Substitutions in a helical minibinder against COX assembly mitochondrial protein

The most distinctive feature of the site was an arginine on one of the target's helices, flanked by an exposed phenylalanine and faced by three acidic side chains of the binder. The target was COX assembly mitochondrial protein from the psyllid Cacopsylla melanoneura, possibly only one domain of it. Every structure and outcome described here was computed, and none has been tested by experiment.

Target sequence: MPEDRPDTPDRPSRNLGPHGLGDPDDRFLRKIEKDVLVEKMMRDIARTEKCVELTEELEKCGREHGWKGVFNCRDQNNKMKECMGYWYKNDTFRQEVTELYLKERSNYRKTGLTKQMKQELEKQGYEVNIR

Starting minibinder, 78 residues: DEETAEELIKKLIAAFSDFFSKAYEKLKEYIEYYYEYPEEADLSLSDLIEYAADDAFFIFLYYRDEFVDILEKLLKLQ

Co-folded model of the target and the binder:
């Protein structure tokens, strides 16, 4: 059970945003957020924006060779590993992704909507962003 | 070059053991932390499972060459 911090007269500890999900303006990162969630987002973005051609070539190689791709796609796998490793160790990229994570967390705390639910509503024509 | 099949199989088992140990420790760390602070994350059980699978795949990229090297040597033994 998380630690429950008592309210003080001068500190609005109950200002957890409009849906009780946390303060949208808080910039503190929990250990899980730094060590797991931001890194997961880094891997997703690196795969789709930084190492996209290598990801596509590895996927193509896997489709062409099936199970034999374990042996036949080794060069593509190693190039993919090296590209992903570079971006994983890049401090500027980590900072950039951290800011994106905080923005999405802020939006979640303001709206009560996950990114997935917001995208589904926008596909249906609803505006879900808070200005 | 002169490794026996028994020696190669022991190396393969050790590599798989090491891989699973790393994947397990990462998953355990994530689960323990998630239950410590559940209210502040935009996470579901399915998100947890997806993240664990993604972590395991990422870890596997670093073990693939060792697995393949051992398997190729085993295939060359008659």
């Amino acid at each position: 059970m998380p630690e429950d911090r008592p309210d003080t007269p001068d500190r609005p500890s109950r200002n957890l945003g409009p849906h009780g999900l946390g303060d949208p303006d808080d910039r503190f990162l929990r250990k899980i957020e730094k060590d797991v969630l931001v890194e997961k987002m880094m891997r997703d973005i690196a795969r789709t924006e930084k190492c996209v051609e290598l990801t596509e070539e590895l996927e193509k190689c896997g489709r062409e060779h099936g199970w034999k791709g374990v042996f036949n796609c080794r060069d593509q796998n190693n190039k993919m590993k090296e590209c992903m490793g570079y971006w994983y160790k890049n401090d500027t990229f980590r900072q950039e992704v951290t800011e994106l994570y905080l923005k999405e967390r802020s939006n979640y705390r303001k709206t009560g909507l996950t990114k997935q639910m917001k995208q589904e509503l926008e596909k249906q024509g609803y505006e879900v962003n808070i200005r | 070059d002169e490794e026996t099949a028994e020696e190669l199989i022991k190396k393969l088992i050790a590599a798989f053991s090491d891989f699973f140990s790393k994947a397990y420790e990462k998953l355990k760390e994530y689960i323990e932390y998630y239950y410590e602070y559940p209210e502040e994350a935009d996470l579901s059980l399915s998100d947890l499972i997806e993240y664990a699978a993604d972590d395991a795949f990422f870890i596997f990229l670093y073990y693939r060459d060792e697995f393949v090297d051992i398997l190729e040597k085993l295939l060359k033994l008659q």

The arginine is the target's R74 and its neighbour is F71. In the starting model, binder residues D65, D69 and E72, all on helix 2, formed salt bridges with R74, while V68, L71, E72 and L75 packed against F71. Further along, the target offered a basic patch (K40, R43) and a nonpolar strip (I32, V36, L37), which met the binder's helix 1, its loop and the start of helix 2. Each design below was compared with the baseline, the best sequence so far. Its substitutions were kept only if predicted binding improved.

The first design, E40L/E72K, was predicted to impair binding. In the baseline, E40 in the loop paired with the target's R30, and E72 on helix 2 paired with R74 while covering F71. No reliable arrangement was predicted for the variant, so its new contacts are unknown. A likely reason is that lysine at 72 placed a positive charge beside the positive R74.

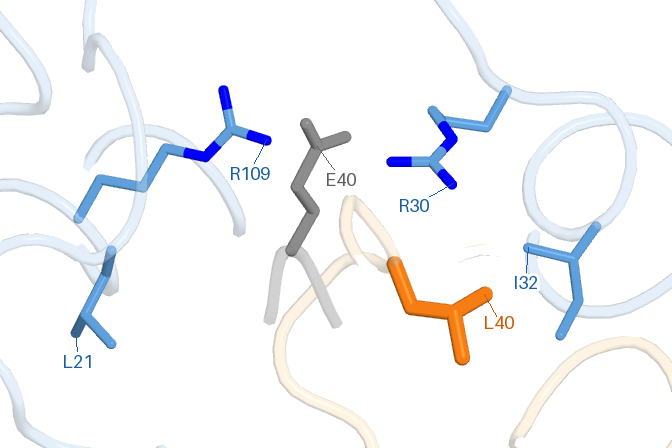
E40L laid onto the earlier design's pose, near target residues L21, R30, I32 and R109; old side chain gray, new one orange, target residues blue. These views use one predicted model apiece and draw its polar contacts as dashes; the discussion ignores those that don't recur across predictions.

Predicted binding was also reduced by E39V/E50A/Y51R/D65G. E39 and E50 had made only marginal contacts, with the target's L21 and K40, whereas Y51 lay across L37 and K40 and D65 was bridged to R74. The variant's own contacts could not be modelled with confidence. Arginine at 51 probably suited the positively charged K40 poorly, although the four substitutions were not separated.

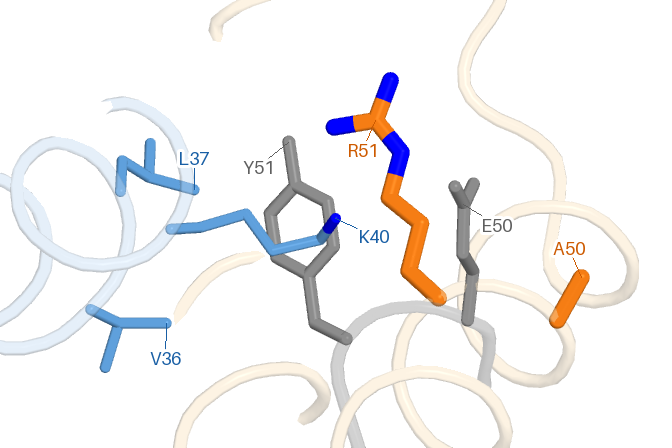
Y51R and E50A, with target residues V36, L37 and K40.

With Y30M/D42E/Y51F/F58S, predicted binding was reduced. Y30 on helix 1 had packed on the target's V36, D42 in the loop on Y108 and T114, Y51 on L37 and K40, and F58 on R43. What replaced these contacts was left uncertain by the model. Serine at 58 was perhaps too small to cover R43 as the phenylalanine ring had done.

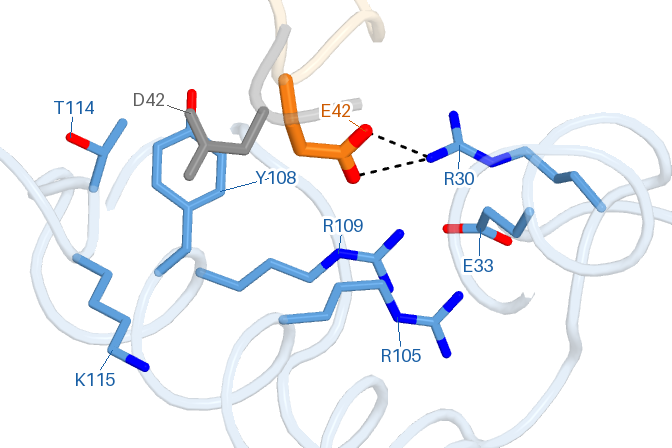
D42E, with target residues R30, E33, R105, Y108, R109, T114 and K115.

The design Y33H/E36V/R64E/L71F was predicted to impair binding. On helix 1, Y33 had packed on the target's K31 and I32, while E36 had no steady contact. On helix 2, L71 covered F71, and the R64 side chain hydrogen-bonded to N77 and to the backbone of G69 while lying against V70. The replacements gave no dependable pose. Glutamate at 64 may have served V70 badly, being short and charged.

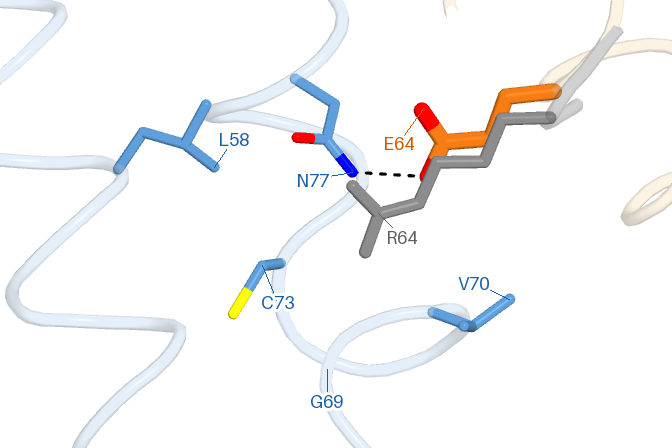
R64E, with target residues L58, G69, V70, C73 and N77.

Y33F/Y37F/Y51F/D69P reduced predicted binding as well. The three tyrosines lost only their hydroxyl groups; they had touched the target's K31 and I32 (Y33), R30 (Y37, weakly), and L37 and K40 (Y51). D69 gave up its salt bridge with R74. The new interface was not resolved, but proline is poorly tolerated within a helix, which makes D69P a plausible main cause.

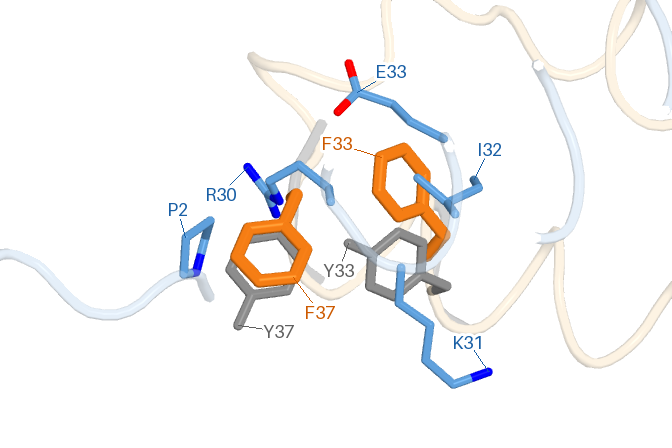
Y33F and Y37F laid onto the earlier design's pose, with target residues P2, R30, K31, I32 and E33.

For D42G/D69Y, predicted binding was reduced. D42 had rested against the target's Y108 and T114 from the loop, and glycine has no side chain with which to do so. D69 had paired with R74. Again the model offered no trustworthy contacts for the variant. The likeliest reason is that tyrosine, being uncharged, could not replace the salt bridge to R74.

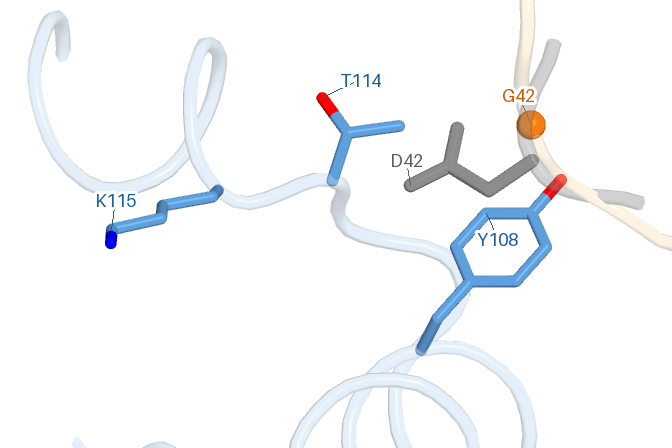
D42G, with target residues Y108, T114 and K115.

The pair R64L/D65W, at adjacent positions on helix 2, was predicted to impair binding. R64 had contacted the target's G69, V70 and N77, and D65 had bridged R74. No firm pose emerged in which to see leucine and tryptophan at work. Tryptophan removed an acid facing R74, which probably mattered, so the result says little about leucine at 64 on its own.

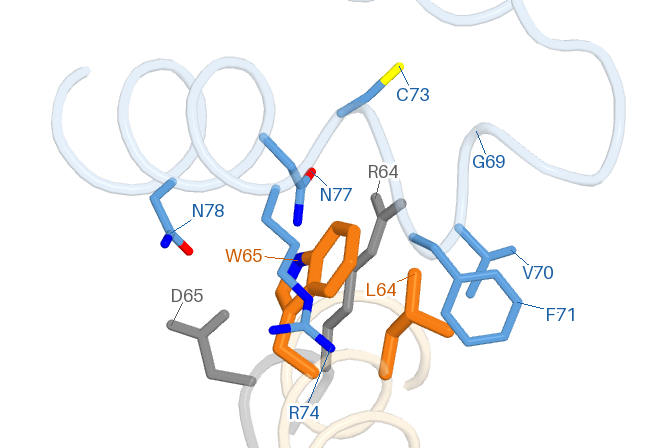
D65W and R64L, with target residues G69, V70, F71, C73, R74, N77 and N78.

Predicted binding was reduced in Y62D/D65Y. Y62, on helix 2, had packed on the target's K81, and D65 had again supplied a charge to R74. The variant's contacts remained undefined. Aspartate at 62 could in principle have attracted K81, so the lost acid at 65 seems the likelier cause, though the design did not separate the two.

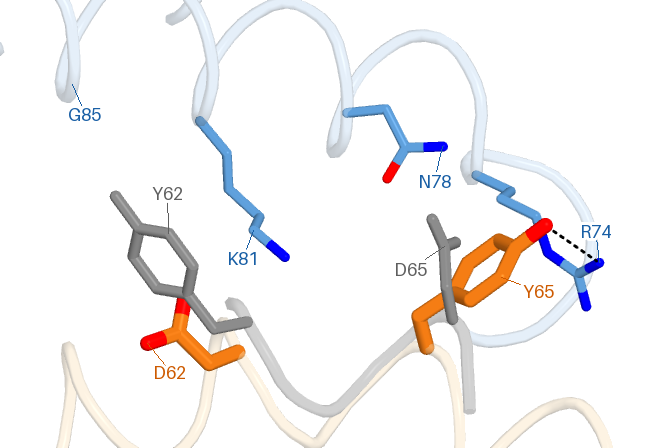
D65Y and Y62D, with target residues R74, N78, K81 and G85.

L43A/E72D was predicted to impair binding. L43 in the loop had covered the target's L37, and E72 had both packed on F71 and bridged R74. Aspartate kept the charge at 72 on a shorter side chain. The variant's interface could not be read reliably, but alanine was probably too small to cover L37.

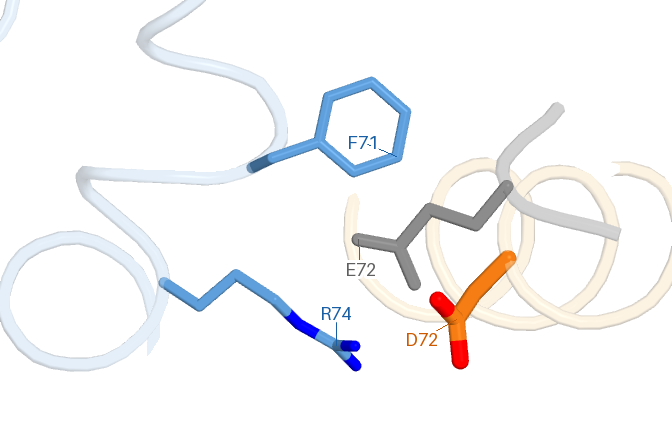
E72D, with target residues F71 and R74.

In Y33L/Y51R, predicted binding was reduced. Both tyrosines had lain against the target, Y33 on K31 and I32 from helix 1 and Y51 on L37 and K40 from helix 2. How leucine and arginine sat instead was not clear from the model. Leucine is smaller than tyrosine and lacks its ring, so it may have covered less of the surface around I32.

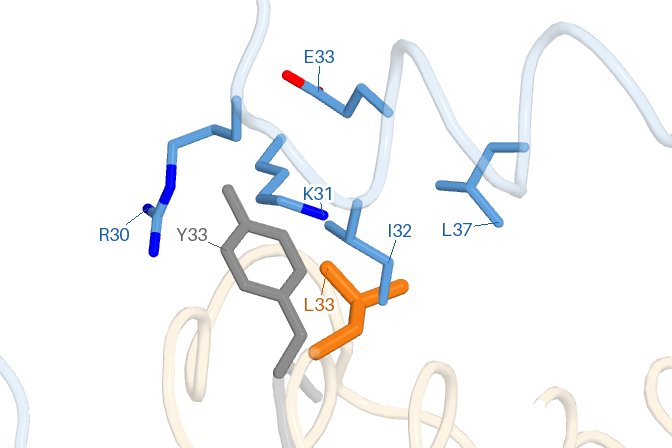
Y33L laid onto the earlier design's pose, with target residues R30, K31, I32, E33 and L37.

D42I/R64M was predicted to improve binding by a large margin, and became the baseline. In the loop, I42 packed on the target's L37, Y101 and Y108, where D42 had met Y108 and T114. On helix 2, M64 gave up the hydrogen bonds of R64 but lay against V70, R74 and N77. The gain came despite the loss of two salt bridges, E40 with R30 and D54 with R43. Nonpolar side chains probably suited these largely nonpolar surroundings better than charged ones, but the two substitutions were not tested apart.

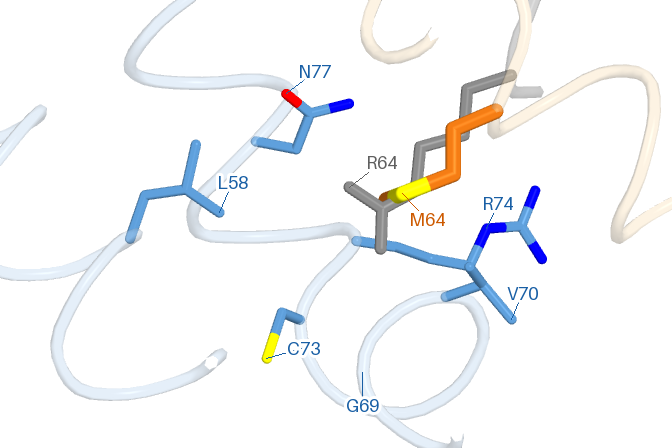
R64M, with target residues L58, G69, V70, C73, R74 and N77.

On this new baseline, F58Y/L61M was predicted to impair binding severely. F58 had packed on the target's M80 and M84; Y58 touched R43 and M84. M61 kept the backbone hydrogen bond to N77 and added contacts with M80 and K81. Locally, then, little was lost. Elsewhere Y33 left E33, E40 left G22 and I42 left L37, but these small changes do not clearly explain so large a drop.

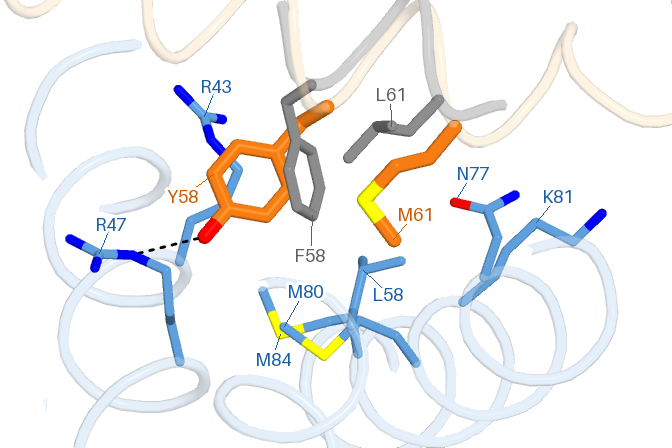
L61M and F58Y, with target residues R43, R47, L58, N77, M80, K81 and M84.

The design D55E/F60M greatly reduced predicted binding. E55, on helix 2, still formed the salt bridge with the target's R43 that D55 had made. F60 had packed on V70, whereas M60 found no steady partner. That lost aromatic packing may have contributed, but contacts from Y30, Y33 and E40 also disappeared, so the cause remains open.

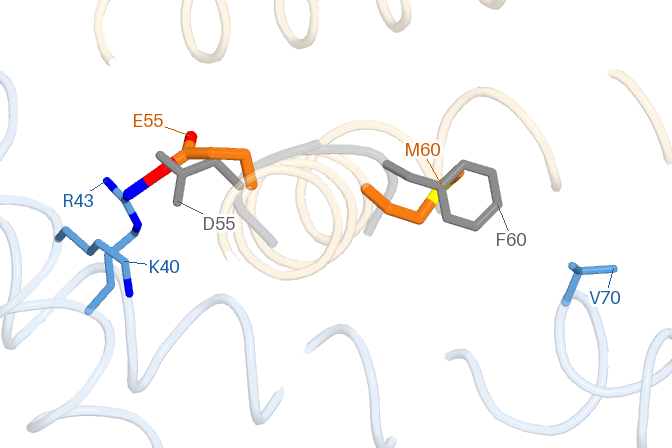
D55E and F60M, with target residues K40, R43 and V70.

With A41S/L43Y/F58Y/L61M, predicted binding was improved, and all four substitutions were carried forward. Y58 and M61 made the same contacts as when they were introduced without the loop changes. S41 lost the backbone hydrogen bond that A41 had made to the target's Y108. Y43 packed on L37, which L43 had not steadily reached in this baseline and which I42 had now left. The larger tyrosine may thus have covered L37 again. The comparison credits A41S and L43Y jointly with the difference, not either alone.

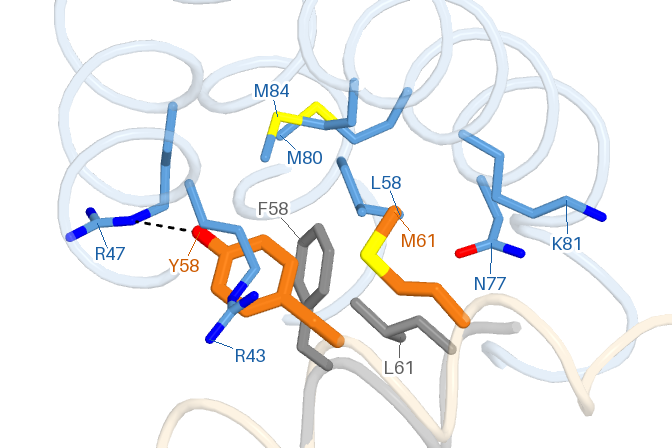
L61M and F58Y in the design with A41S and L43Y, with target residues R43, R47, L58, N77, M80, K81 and M84.

Y33L/E72R was predicted to impair binding severely. Y33 had touched the target's R30, I32, E33 and L37, of which L33 kept only I32 and L37. At 72, the packing on F71 and the salt bridge with R74 gave way to an arginine close to R74. The binder also shifted its pose, and the link to R30 passed from E36 to E40. Repulsion between the two arginines is the simplest explanation.

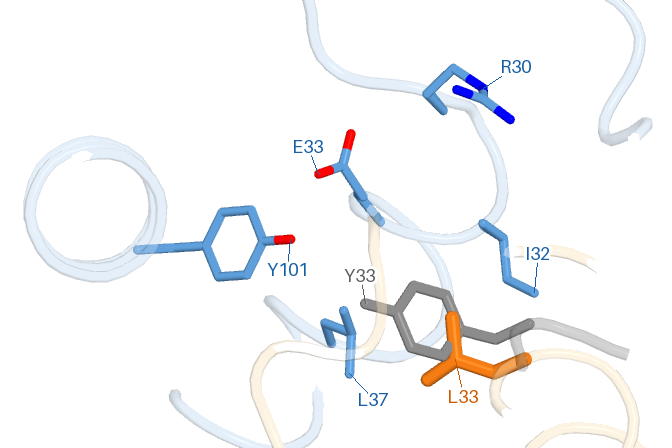
Y33L, with target residues R30, I32, E33, L37 and Y101.

Predicted binding was greatly reduced by Y30F/E39F. F30, on helix 1, still packed on the target's V36 and L37 but lost the hydrogen bond that Y30 had made to R43. In the loop, E39 gave up a salt bridge with R5, and F39 made a backbone hydrogen bond to Y108 instead. The missing hydroxyl at 30 may have weakened the hold on R43, though E39F could equally be responsible.

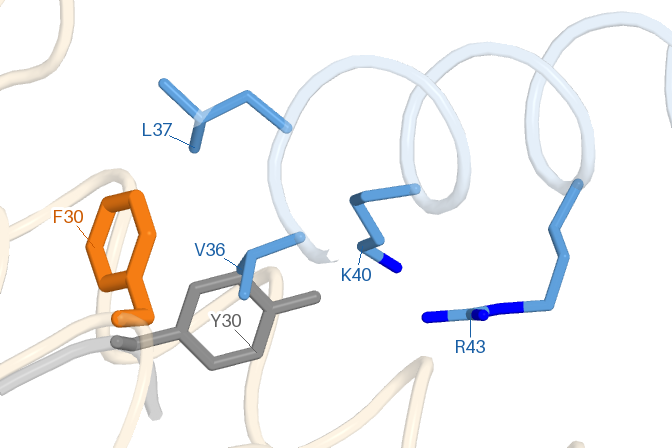
Y30F, with target residues V36, L37, K40 and R43.

E39K/V68A left predicted binding essentially unchanged, so neither substitution was kept. K39 lost the salt bridge with the target's R5 and only grazed G20, L21 and Y108. On helix 2, A68 packed on V70, F71 and R74, just as V68 had. The smaller alanine apparently still fitted there, consistent with the flat result.

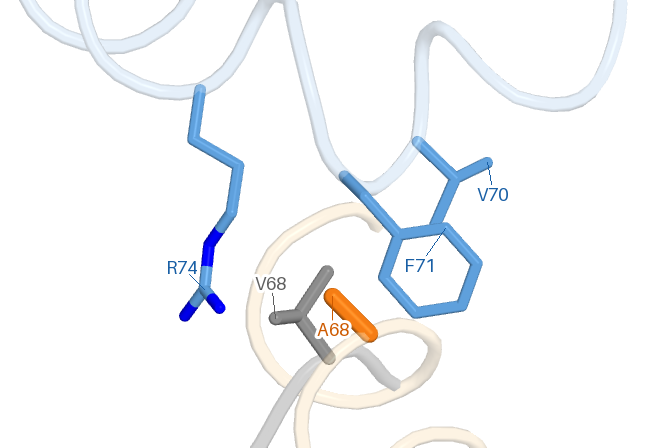
V68A in the design with E39K, with target residues V70, F71 and R74.

When V68A was combined with D47T, predicted binding was improved, and both substitutions entered the baseline. A68 again kept the contacts of V68 with the target's V70, F71 and R74. Position 47, near the start of helix 2, had no steady contact with the target before or after the change. E40 lost its salt bridge with R11, as it had alongside E39K. The contacts therefore do not explain the gain, nor show which substitution produced it.

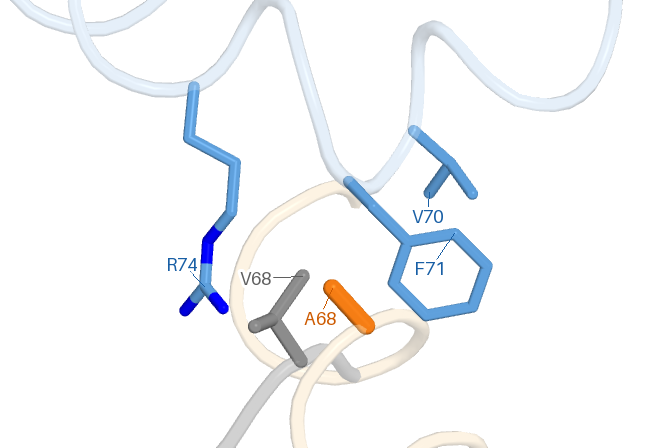
V68A in the design with D47T, with target residues V70, F71 and R74.

The design E29L/E39R/Y51R/M61Y was predicted to impair binding severely. Several contacts were added: L29 reached the target's I32 as well as V36, R39 hydrogen-bonded to the backbone of H19, and R51 bridged D44 while still packing on K40. Y61 kept the backbone hydrogen bond to N77 and touched L58 and M80, but not K81. Meanwhile, Y30 lost its hydrogen bond to R43 and Y33 its contact with E33. The losses look too small to account for the result, which remains unexplained.

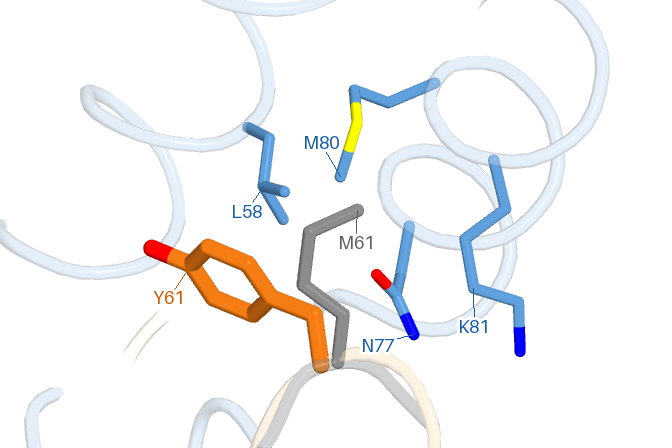
M61Y, with target residues L58, N77, M80 and K81.

The best design overall was therefore the baseline that included D47T/V68A. It differed from the starting sequence by A41S, D42I, L43Y, D47T, F58Y, L61M, R64M and V68A, and its predicted binding was far better than that of the start.

Final sequence: DEETAEELIKKLIAAFSDFFSKAYEKLKEYIEYYYEYPEESIYSLSTLIEYAADDAFYIFMYYMDEFADILEKLLKLQ

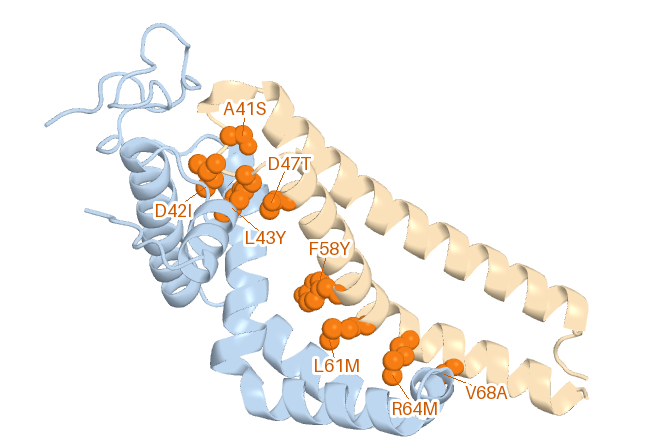
The whole final complex, with the target in pale blue, the binder in pale orange and the side chains that differ from the start as orange spheres.

Taken together, the predictions favor a binder that keeps acids opposite the target's R74. D65, D69 and E72 all paired with it in the final model, and every design that replaced one of them fared worse. Lysine or arginine at 72 and proline at 69 are best avoided, although each was tested only in company. Between these acids, the predictions favor nonpolar side chains: methionine at 64 against V70, C73, R74 and N77, leucine at 71 against F71, and either valine or alanine at 68.

Toward the other end of the site, the predictions favor tyrosines at 30, 33 and 51, where they covered the nonpolar strip and the neighbouring basic residues. Every replacement tried there accompanied a loss, though never alone. In the loop, isoleucine at 42 suited Y101, R105 and Y108, while tyrosine at 43 covered L37. An acid at 55 was useful opposite R43.

Positions 58 and 61 call for caution, since tyrosine and methionine there were predicted to help only when the loop was changed as well. More contacts did not guarantee stronger predicted binding. What this target appears to want is acids for its arginines, nonpolar and aromatic side chains for the surfaces between them, and no added positive charge beside R74.